Q: What chemical problem does this site on H-NS, the nucleoid-structuring protein from Thiotrichales, pose for a binder?

A: It combines a hydrophobic helical surface with many charged side chains and an arginine-rich loop. A binder has to cover the greasy part without stranding polar groups away from water or a partner. Nothing here comes from an assay: structures and effects on binding are all model predictions.

Q: The target sequence is: MSNIDLDNLSISELGNLKSTIDSAIENKRQTELLDVRQKLDQLIDASPFTLQEVMEAKAMRKPVKPKYRHPDDASMTWTGRGRRPRWVDECINAGTSLDDMTI

The starting minibinder, 94 residues long, is: SNNAPPTEAEIIEDFDNEDEIEILIEEIEELIPKIKNQKLKNMIKDILSQLKGIYNELAAREIESFTKTMIQELKTIVEILEILAVLAAKIAAQ

A model of the two together, with the target as the first chain:
Amino acid sequence: MSNIDLDNLSISELGNLKSTIDSAIENKRQTELLDVRQKLDQLIDASPFTLQEVMEAKAMRKPVKPKYRHPDDASMTWTGRGRRPRWVDECINAGTSLDDMTI
Amino acid sequence: SNNAPPTEAEIIEDFDNEDEIEILIEEIEELIPKIKNQKLKNMIKDILSQLKGIYNELAAREIESFTKTMIQELKTIVEILEILAVLAAKIAAQ
């Protein structure tokens, strides 16, 4: 199927095609993640670290901690790293200092 | 503020996984120059390059192709890579 003529498809046929394309995209994404996982396994195998050491370190890993929090909405947080969220700029423009938003 | 165990709905609605992935990628990039073992360094760089490609597609949202499960799996892979980079950076050349 090198050329698909969409104008000759019924609405039902277009819906089926869209569903098929969506499934193919999902399957390709799953394969991409599997490939990366296999490379990660190869890295572990090539490393001097045991699987137990890696799993113990993972179990002890703490989440990345936010540094700032919205004064009126505790769910809106920012680590202080990367691109500044829009809510941070809005708070600063409204007169709240960044220091007053520090956790 | 709430230290209670998260509900299933709160776990499912944790949309900050993408921010954590970006932060972890940045942390791994900072660790790479500290890795003395060249083979491990090259393998970590290769995996990171592939993960950055996947993350850039996620962040661009041009095709809605990622499920919540896939995003969580991507985060787990990046977390494990960060752990390996930390451990590799601790191996002195001695």
């Amino acid at each position: 199927m090198s050329n698909i003529d969409l104008d000759n498809l019924s609405i039902s046929e277009l819906g089926n095609l869209k569903s098929t394309i969506d499934s193919a995209i999902e399957n390709k994404r799953q394969t991409e993640l599997l490939d990366v996982r296999q490379k990660l396994d190869q890295l572990i195998d090539a490393s001097p670290f045991t699987l137990q050491e890696v799993m113990e370190a993972k179990a002890m890993r703490k989440p990345v901690k936010p540094k700032y929090r919205h004064p009126d909405d505790a769910s809106m947080t920012w680590t202080g790293r990367g691109r500044r969220p829009r809510w941070v700029d809005e708070c600063i423009n409204a007169g709240t200092s960044l220091d007053d938003m520090t956790i | 503020s709430n230290n209670a165990p998260p509900t299933e709905a709160e776990i499912i609605e944790d949309f900050d996984n993408e921010d954590e992935i970006e932060i972890l990628i940045e942390e791994i990039e900072e660790l790479i120059p500290k890795i003395k073992n060249q083979k491990l360094k090259n393998m970590i760089k290769d995996i990171l390059s592939q993960l950055k490609g996947i993350y850039n597609e996620l962040a661009a949202r041009e095709i809605e192709s990622f499920t919540k499960t896939m995003i969580q799996e991507l985060k787990t892979i990046v977390e494990i890579l960060e752990i390996l980079a930390v451990l590799a950076a601790k191996i002195a050349a001695q």

Each step modifies the parent sequence, meaning the best binder so far. What comes of Glu30 to Tyr, Leu74 to Ile and Thr76 to Trp?

A: Only Leu74 has a steady contact beforehand, with target Leu33. The variant is a comparable predicted binder, so the parent sequence stays. Trp76 reaches target Arg37 and Lys58, Ile74 only grazes Leu33, and Tyr30 finds no partner. Gains and losses may cancel.

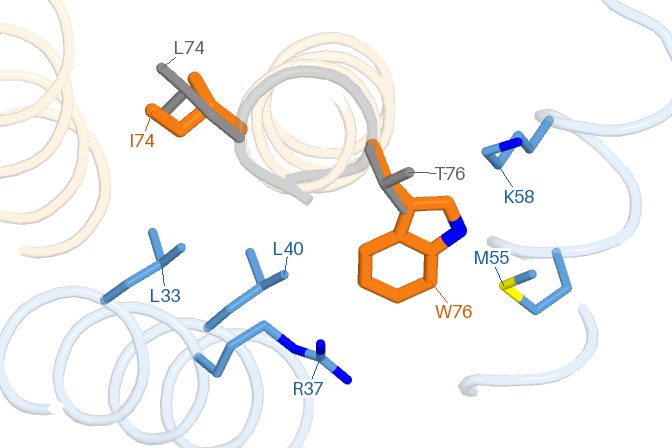
Thr76 to Trp and Leu74 to Ile, with old side chains gray, new ones orange, and target residues including Leu33, Arg37 and Lys58 blue. These views use one predicted model apiece and draw its polar contacts as dashes; a bond that most other predictions lack is treated as absent in the text.

Q: What about Phe15 to Glu, in the first helix?

A: Phe15 has no lasting target contact, and predicted binding is about the same. Glu15 makes none either, which probably explains it.

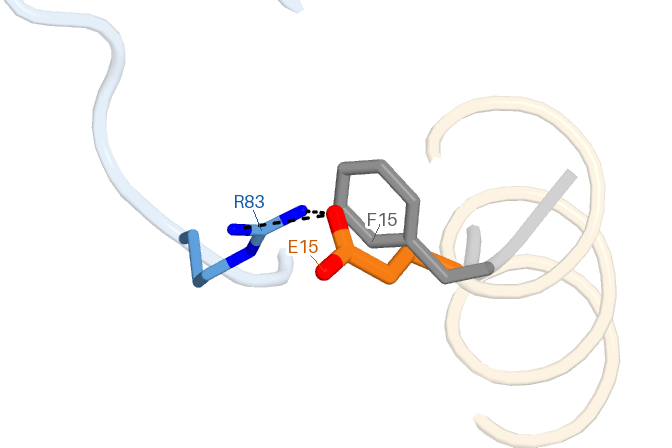
Phe15 to Glu, with target Arg83.

Q: And Ile80 to Phe, in the third helix?

A: Ile80 rests on target Leu40. The replacement gives neither a better nor a poorer predicted binder. The ring keeps Leu40 and adds target Ile44, Val54 and Lys58, so wider contact here apparently earns little.

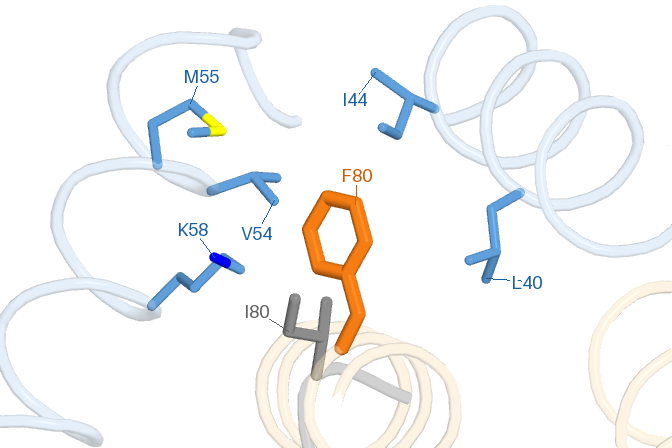
Ile80 to Phe, with the old binder laid onto the new pose, beside target Leu40, Ile44, Val54 and Lys58.

Q: How does Asp16 to Ser fare?

A: Asp16 has no steady partner on the target, and the prediction hardly moves. Ser16 also lacks one, so the lost charge seems unimportant.

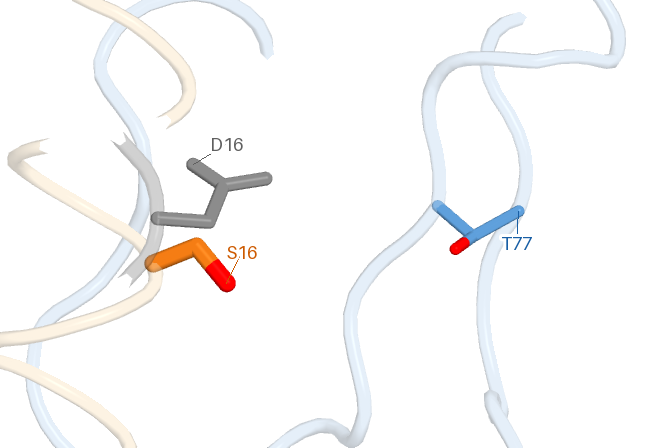
Asp16 to Ser, with target Thr77.

Q: What follows from Glu73 to Ile, Leu74 to Phe and Leu87 to Trp?

A: In the third helix, Glu73 and Leu74 lie against target Leu33, and Leu87 against target Phe49 and Val54. This is a far poorer predicted binder. It cannot be placed reliably on the target, so its contacts are unknown. The larger rings may crowd the interface, but no single replacement can be blamed.

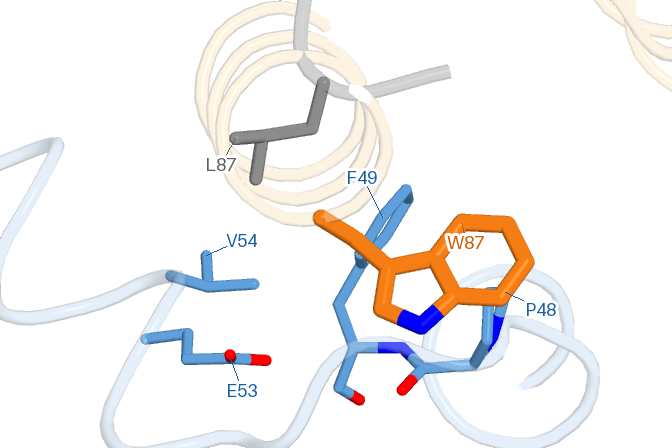
Leu87 to Trp, with the variant laid onto the earlier design's pose, near target Phe49 and Val54.

Q: What of Glu26 to Asp, Glu27 to Leu and Ile54 to Val?

A: Glu26 brushes target Arg81, Glu27 forms a salt bridge with it, and Ile54 touches target Glu32. Predicted binding stays level. Asp26 takes over the bridge while Leu27 leans on Arg81, which plausibly compensates. The smaller Val54 only skims target Glu32 and Leu33.

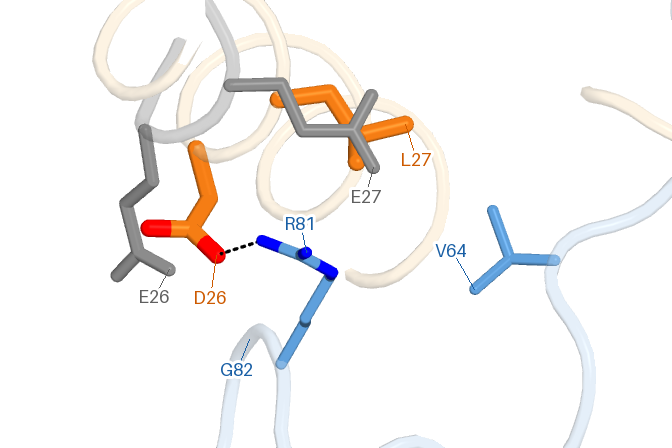
Glu27 to Leu and Glu26 to Asp, with target Val64, Arg81 and Gly82.

Q: And Met70 to Glu?

A: Met70, in the third helix, lies among target Glu26, Arg29, Gln30 and Leu33. The variant is a better predicted binder and becomes the parent sequence. Glu70 packs against Arg29 and forms a salt bridge with it. The pose also shifts, bringing binder Phe15 onto target Arg84 and Pro85, and binder Glu18 onto target Arg83. The benefit could come from the charge pair, the repositioning or both.

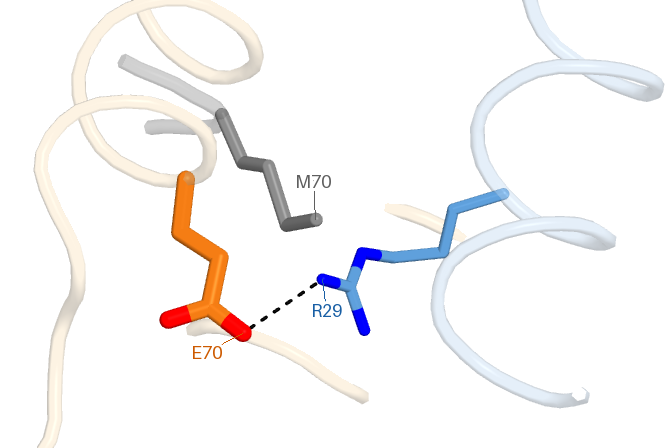
Met70 to Glu, with the old binder laid onto the new pose, beside target Arg29.

Q: What happens with Asp14 to Ile, Asp16 to Arg and Asp19 to Glu?

A: All sit in the first helix. Asp14 grazes target Arg83, Asp16 is free, and Asp19 hydrogen-bonds to the backbone and side chain of target Thr79. The result is a far better predicted binder, and all three replacements enter the parent sequence. Glu19 keeps those bonds and also packs against target Trp78, Arg16 bonds to the backbone of target Thr77, and Ile14 has no steady contact. Binder Glu22 and Ala59 gain hydrogen bonds to target Gly82 and Arg83, respectively. Glutamate's extra carbon may seat the helix better against this loop, though the step does not isolate it.

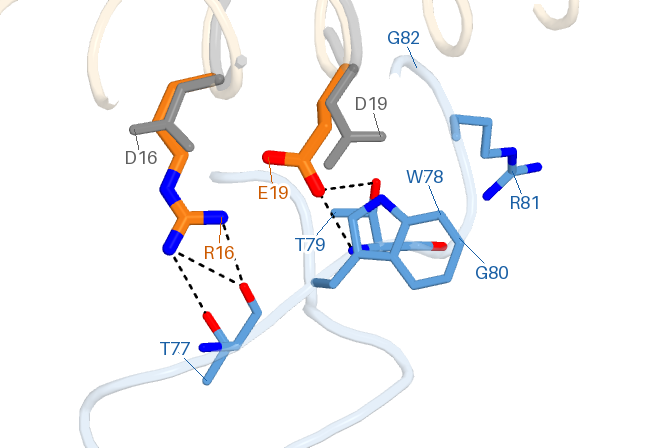
Asp19 to Glu and Asp16 to Arg, with target Thr77, Trp78 and Thr79.

Q: How about Glu19 to Leu, Leu24 to Asp and Thr76 to Asp?

A: Glu19 holds target Trp78 and Thr79, Leu24 brushes target Arg61, and Thr76 skims target Leu33 and Arg37. Together they give a poorer predicted binder. Asp24 pairs with Arg61 and Asp76 with Arg37, but Leu19, lying on target Thr79 and Arg81, has no side-chain hydrogen bonds to offer. That loss may outweigh the new salt bridges.

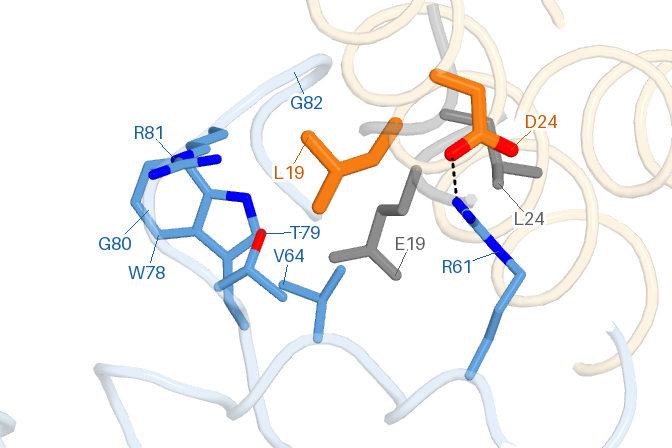
Glu19 to Leu and Leu24 to Asp, with target Arg61, Trp78, Thr79 and Arg81.

Q: What does Glu64 to Gln do?

A: Glu64, in a binder loop, forms a salt bridge with target Arg86. The variant is an equivalent predicted binder. Gln64 loses the contact, suggesting that this pair is worth little, perhaps because water competes for both charges.

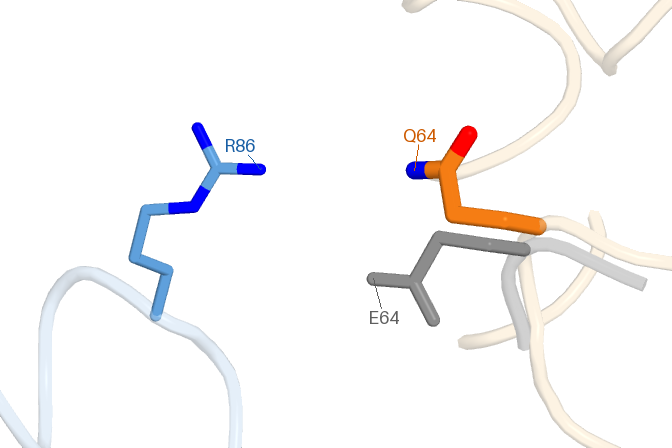
Glu64 to Gln, with target Arg86.

Q: And Glu82 to Gln?

A: From the third helix, Glu82 both touches target Lys58 and pairs with its charge. Predicted binding is essentially unchanged. Gln82 keeps the packing without the salt bridge, so the charge looks dispensable.

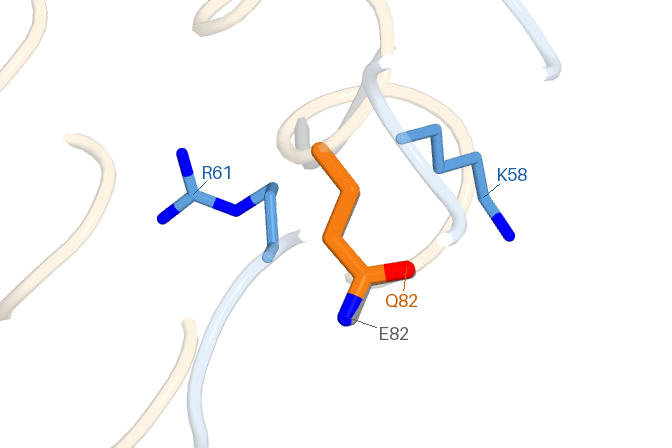
Glu82 to Gln, with target Lys58 and Arg61.

Q: What about Phe15 to Gln, Ile47 to Tyr and Glu70 to Asp?

A: Phe15 rests on target Arg83 and Pro85, Ile47 in the second helix meets target Lys39 and Leu43, and Glu70 pairs with target Arg29. As a predicted binder, the variant roughly matches the parent sequence. Gln15 makes only glancing contact, while Tyr47 adds target Val36 and a hydrogen bond to the backbone of Lys39. Asp70 preserves the salt bridge, which hints that either acid can serve.

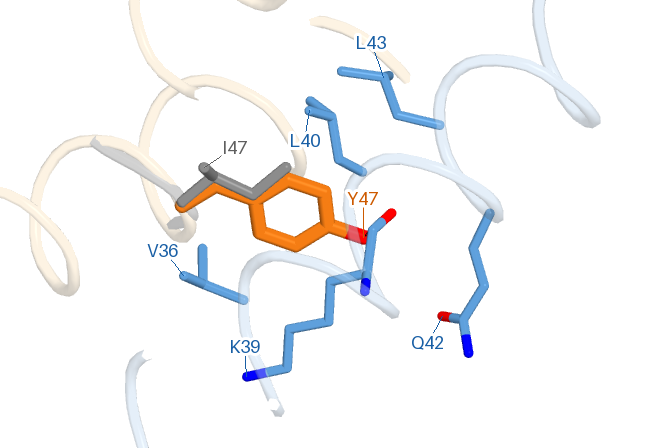
Ile47 to Tyr, with target Val36, Lys39 and Leu43.

Q: Where do Glu26 to Gln, Glu27 to Tyr and Ile47 to Phe lead?

A: In this parent sequence, Glu26 pairs with target Arg81 and Glu27 with target Arg61, while Ile47 touches target Lys39 and Leu43. They lead to a much poorer predicted binder. Gln26 still hydrogen-bonds to Arg81, Tyr27 has no steady partner, and Phe47 moves off Leu43 to lie on target Val36, Lys39 and Leu40. Removing both acids may be costly. Phe47 could contribute too, although the tolerated tyrosine argues against size alone.

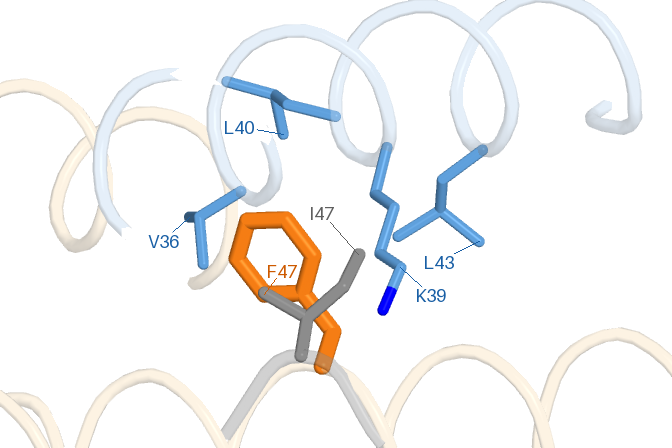
Ile47 to Phe, with target Val36, Lys39, Leu40 and Leu43.

Q: And Arg16 to Thr, Asp46 to Trp and Leu87 to Lys?

A: Arg16 bonds to the backbone of target Thr77, Asp46 pairs with target Lys39, and Leu87 now nestles among target Leu43, Ile44 and Val54. The variant is a poorer predicted binder by a wide margin. Thr16 loses its contact, and Trp46 trades the salt bridge for packing on target Asp35, Val36 and Lys39. Lys87 hydrogen-bonds to target Ser47 but brings a charge into a hydrophobic patch. That is a likely penalty, though it cannot be separated from the other replacements.

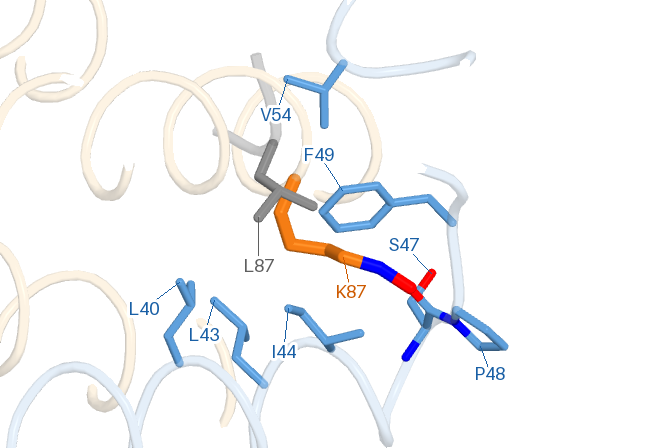
Leu87 to Lys, with target Leu43, Ile44, Ser47 and Phe49.

Q: How do Phe15 to Arg, Glu19 to Arg and Leu51 to Met turn out?

A: Phe15 touches target Arg83 and Pro85, Glu19 holds target Trp78 and Thr79, and Leu51 meets target Val36. A poorer predicted binder results. Arg15 turns to target Asp73 and Met76, Arg19 bonds to target Thr77 instead, and Met51 adds target Leu33. Binder Glu18 also loses its salt bridge with Arg83. Extra positive charge may disturb the fit against this basic loop.

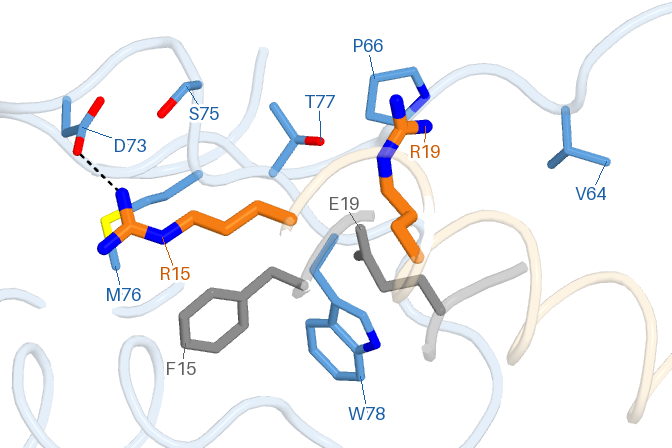
Glu19 to Arg and Phe15 to Arg, with target Asp73, Met76, Thr77 and Trp78.

Q: What of Glu19 to Asp, Glu57 to Ala and Ile63 to Leu?

A: Glu19 engages target Trp78 and Thr79, Glu57 in the second helix touches target Ile25 and pairs with target Arg29, and Ile63 rests on target Arg83. This makes a far poorer predicted binder. Asp19 keeps the Thr79 hydrogen bonds but misses Trp78, Ala57 has no steady contact, and Leu63 stays on Arg83. The shorter reach at 19, the missing acid at 57, or both could be responsible.

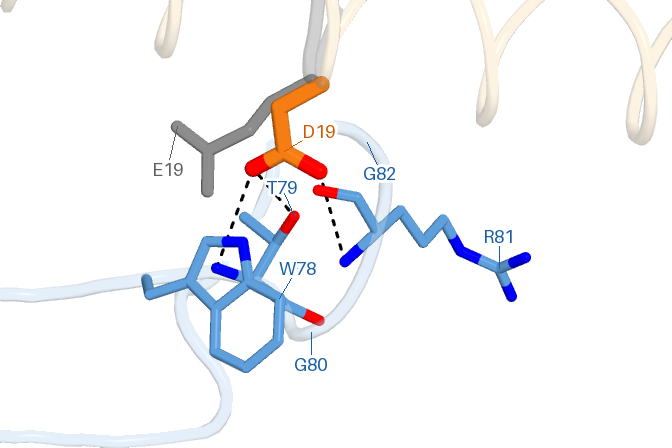
Glu19 to Asp, with target Trp78, Thr79 and Gly82.

Q: And Arg16 to His, Ile80 to Phe and the binder's Arg61 to Lys?

A: Arg16 bonds to target Thr77, and Ile80 now lies on target Val36 and Arg37. Binder Arg61 sits near the like charge of target Arg29 and bonds through its backbone to target Arg83. The prediction shows no real change in binding. Phe80 adds target Leu33 and Leu40, Lys61 keeps the backbone bond, and His16 lets go of Thr77, so that bond seems inessential.

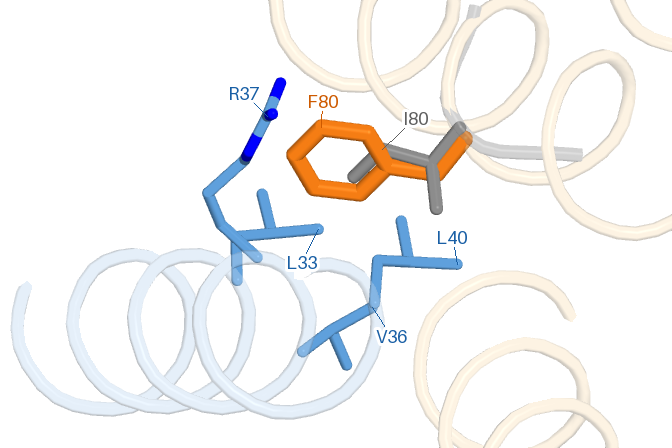
Ile80 to Phe, with target Leu33, Val36, Arg37 and Leu40.

Q: What comes of Glu18 to Met, Ile44 to Val and Leu51 to Phe?

A: Glu18 forms a salt bridge with target Arg83, while binder Ile44 and Leu51 touch target Leu43 and Val36, respectively. The combination is a poorer predicted binder. Met18 only grazes Arg83, whereas Val44 and Phe51 keep their partners. The lost bridge is a plausible cause, though altered hydrophobic fit may also count.

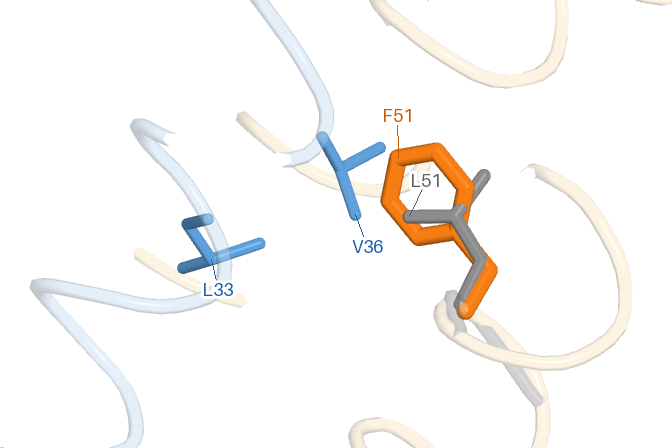
Leu51 to Phe, with target Leu33 and Val36.

Q: How does Ala59 to Tyr fare?

A: Ala59, in the second helix, bonds through its backbone to target Arg83. The variant is a similar predicted binder and is not kept. Tyr59 adds packing on target Gly82 and Arg83 and retains the bond, which probably needs no particular side chain.

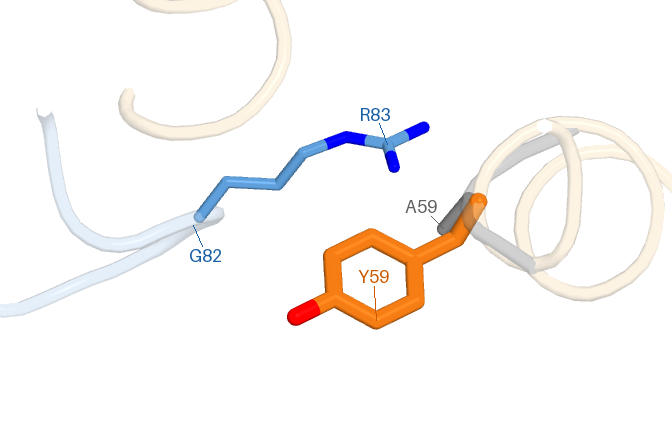
Ala59 to Tyr, with target Gly82 and Arg83.

Q: Which design comes out best overall?

A: The one carrying Asp14 to Ile, Asp16 to Arg, Asp19 to Glu and Met70 to Glu. It is a far better predicted binder than the start, with a confidently modelled interface. Its sequence is: SNNAPPTEAEIIEIFRNEEEIEILIEEIEELIPKIKNQKLKNMIKDILSQLKGIYNELAAREIESFTKTEIQELKTIVEILEILAVLAAKIAAQ

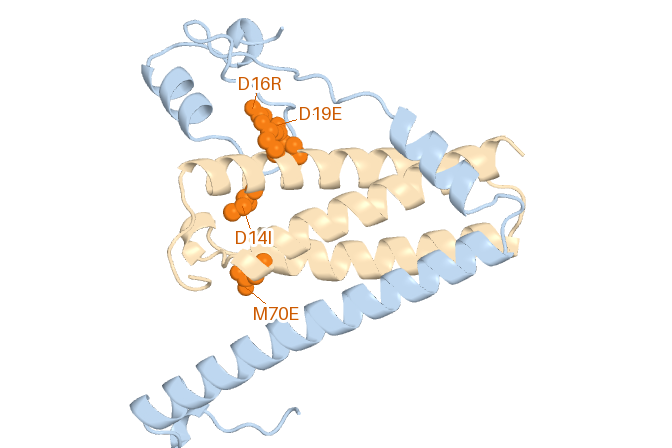
The whole final complex, with the target pale blue, the binder pale orange, and side chains that differ from the start as orange spheres.

Q: So what does this target want from a binder?

A: The predictions favor a hydrophobic center bordered by well-placed acids. Binder Met43, Ile44, Ile47, Leu51, Ile80, Ile83, Leu87 and Ile91 cover the target surface formed by Val36, Leu40, Leu43, Ile44, Phe49 and Val54. Position 80 accepts a ring without benefit. Leucine looks safest at 87, since the variants containing tryptophan or lysine there fare far worse, albeit alongside other replacements.

Against target Arg29, an acid at binder position 70 has the cleanest support, with Glu57 and Glu73 pairing with the same arginine. Along the target loop, the predictions favor binder Glu19, which reaches both Trp78 and Thr79. Every variant giving it up is a poorer predicted binder, though none changes it alone. Binder Glu18, Glu26 and Glu27 also look worth keeping opposite target Arg83, Arg81 and Arg61, whereas the charges at binder positions 64 and 82 appear optional.

The predictions discourage stripping those first-helix acids, putting charge into the hydrophobic patch, and adding bulk merely to touch more of the target.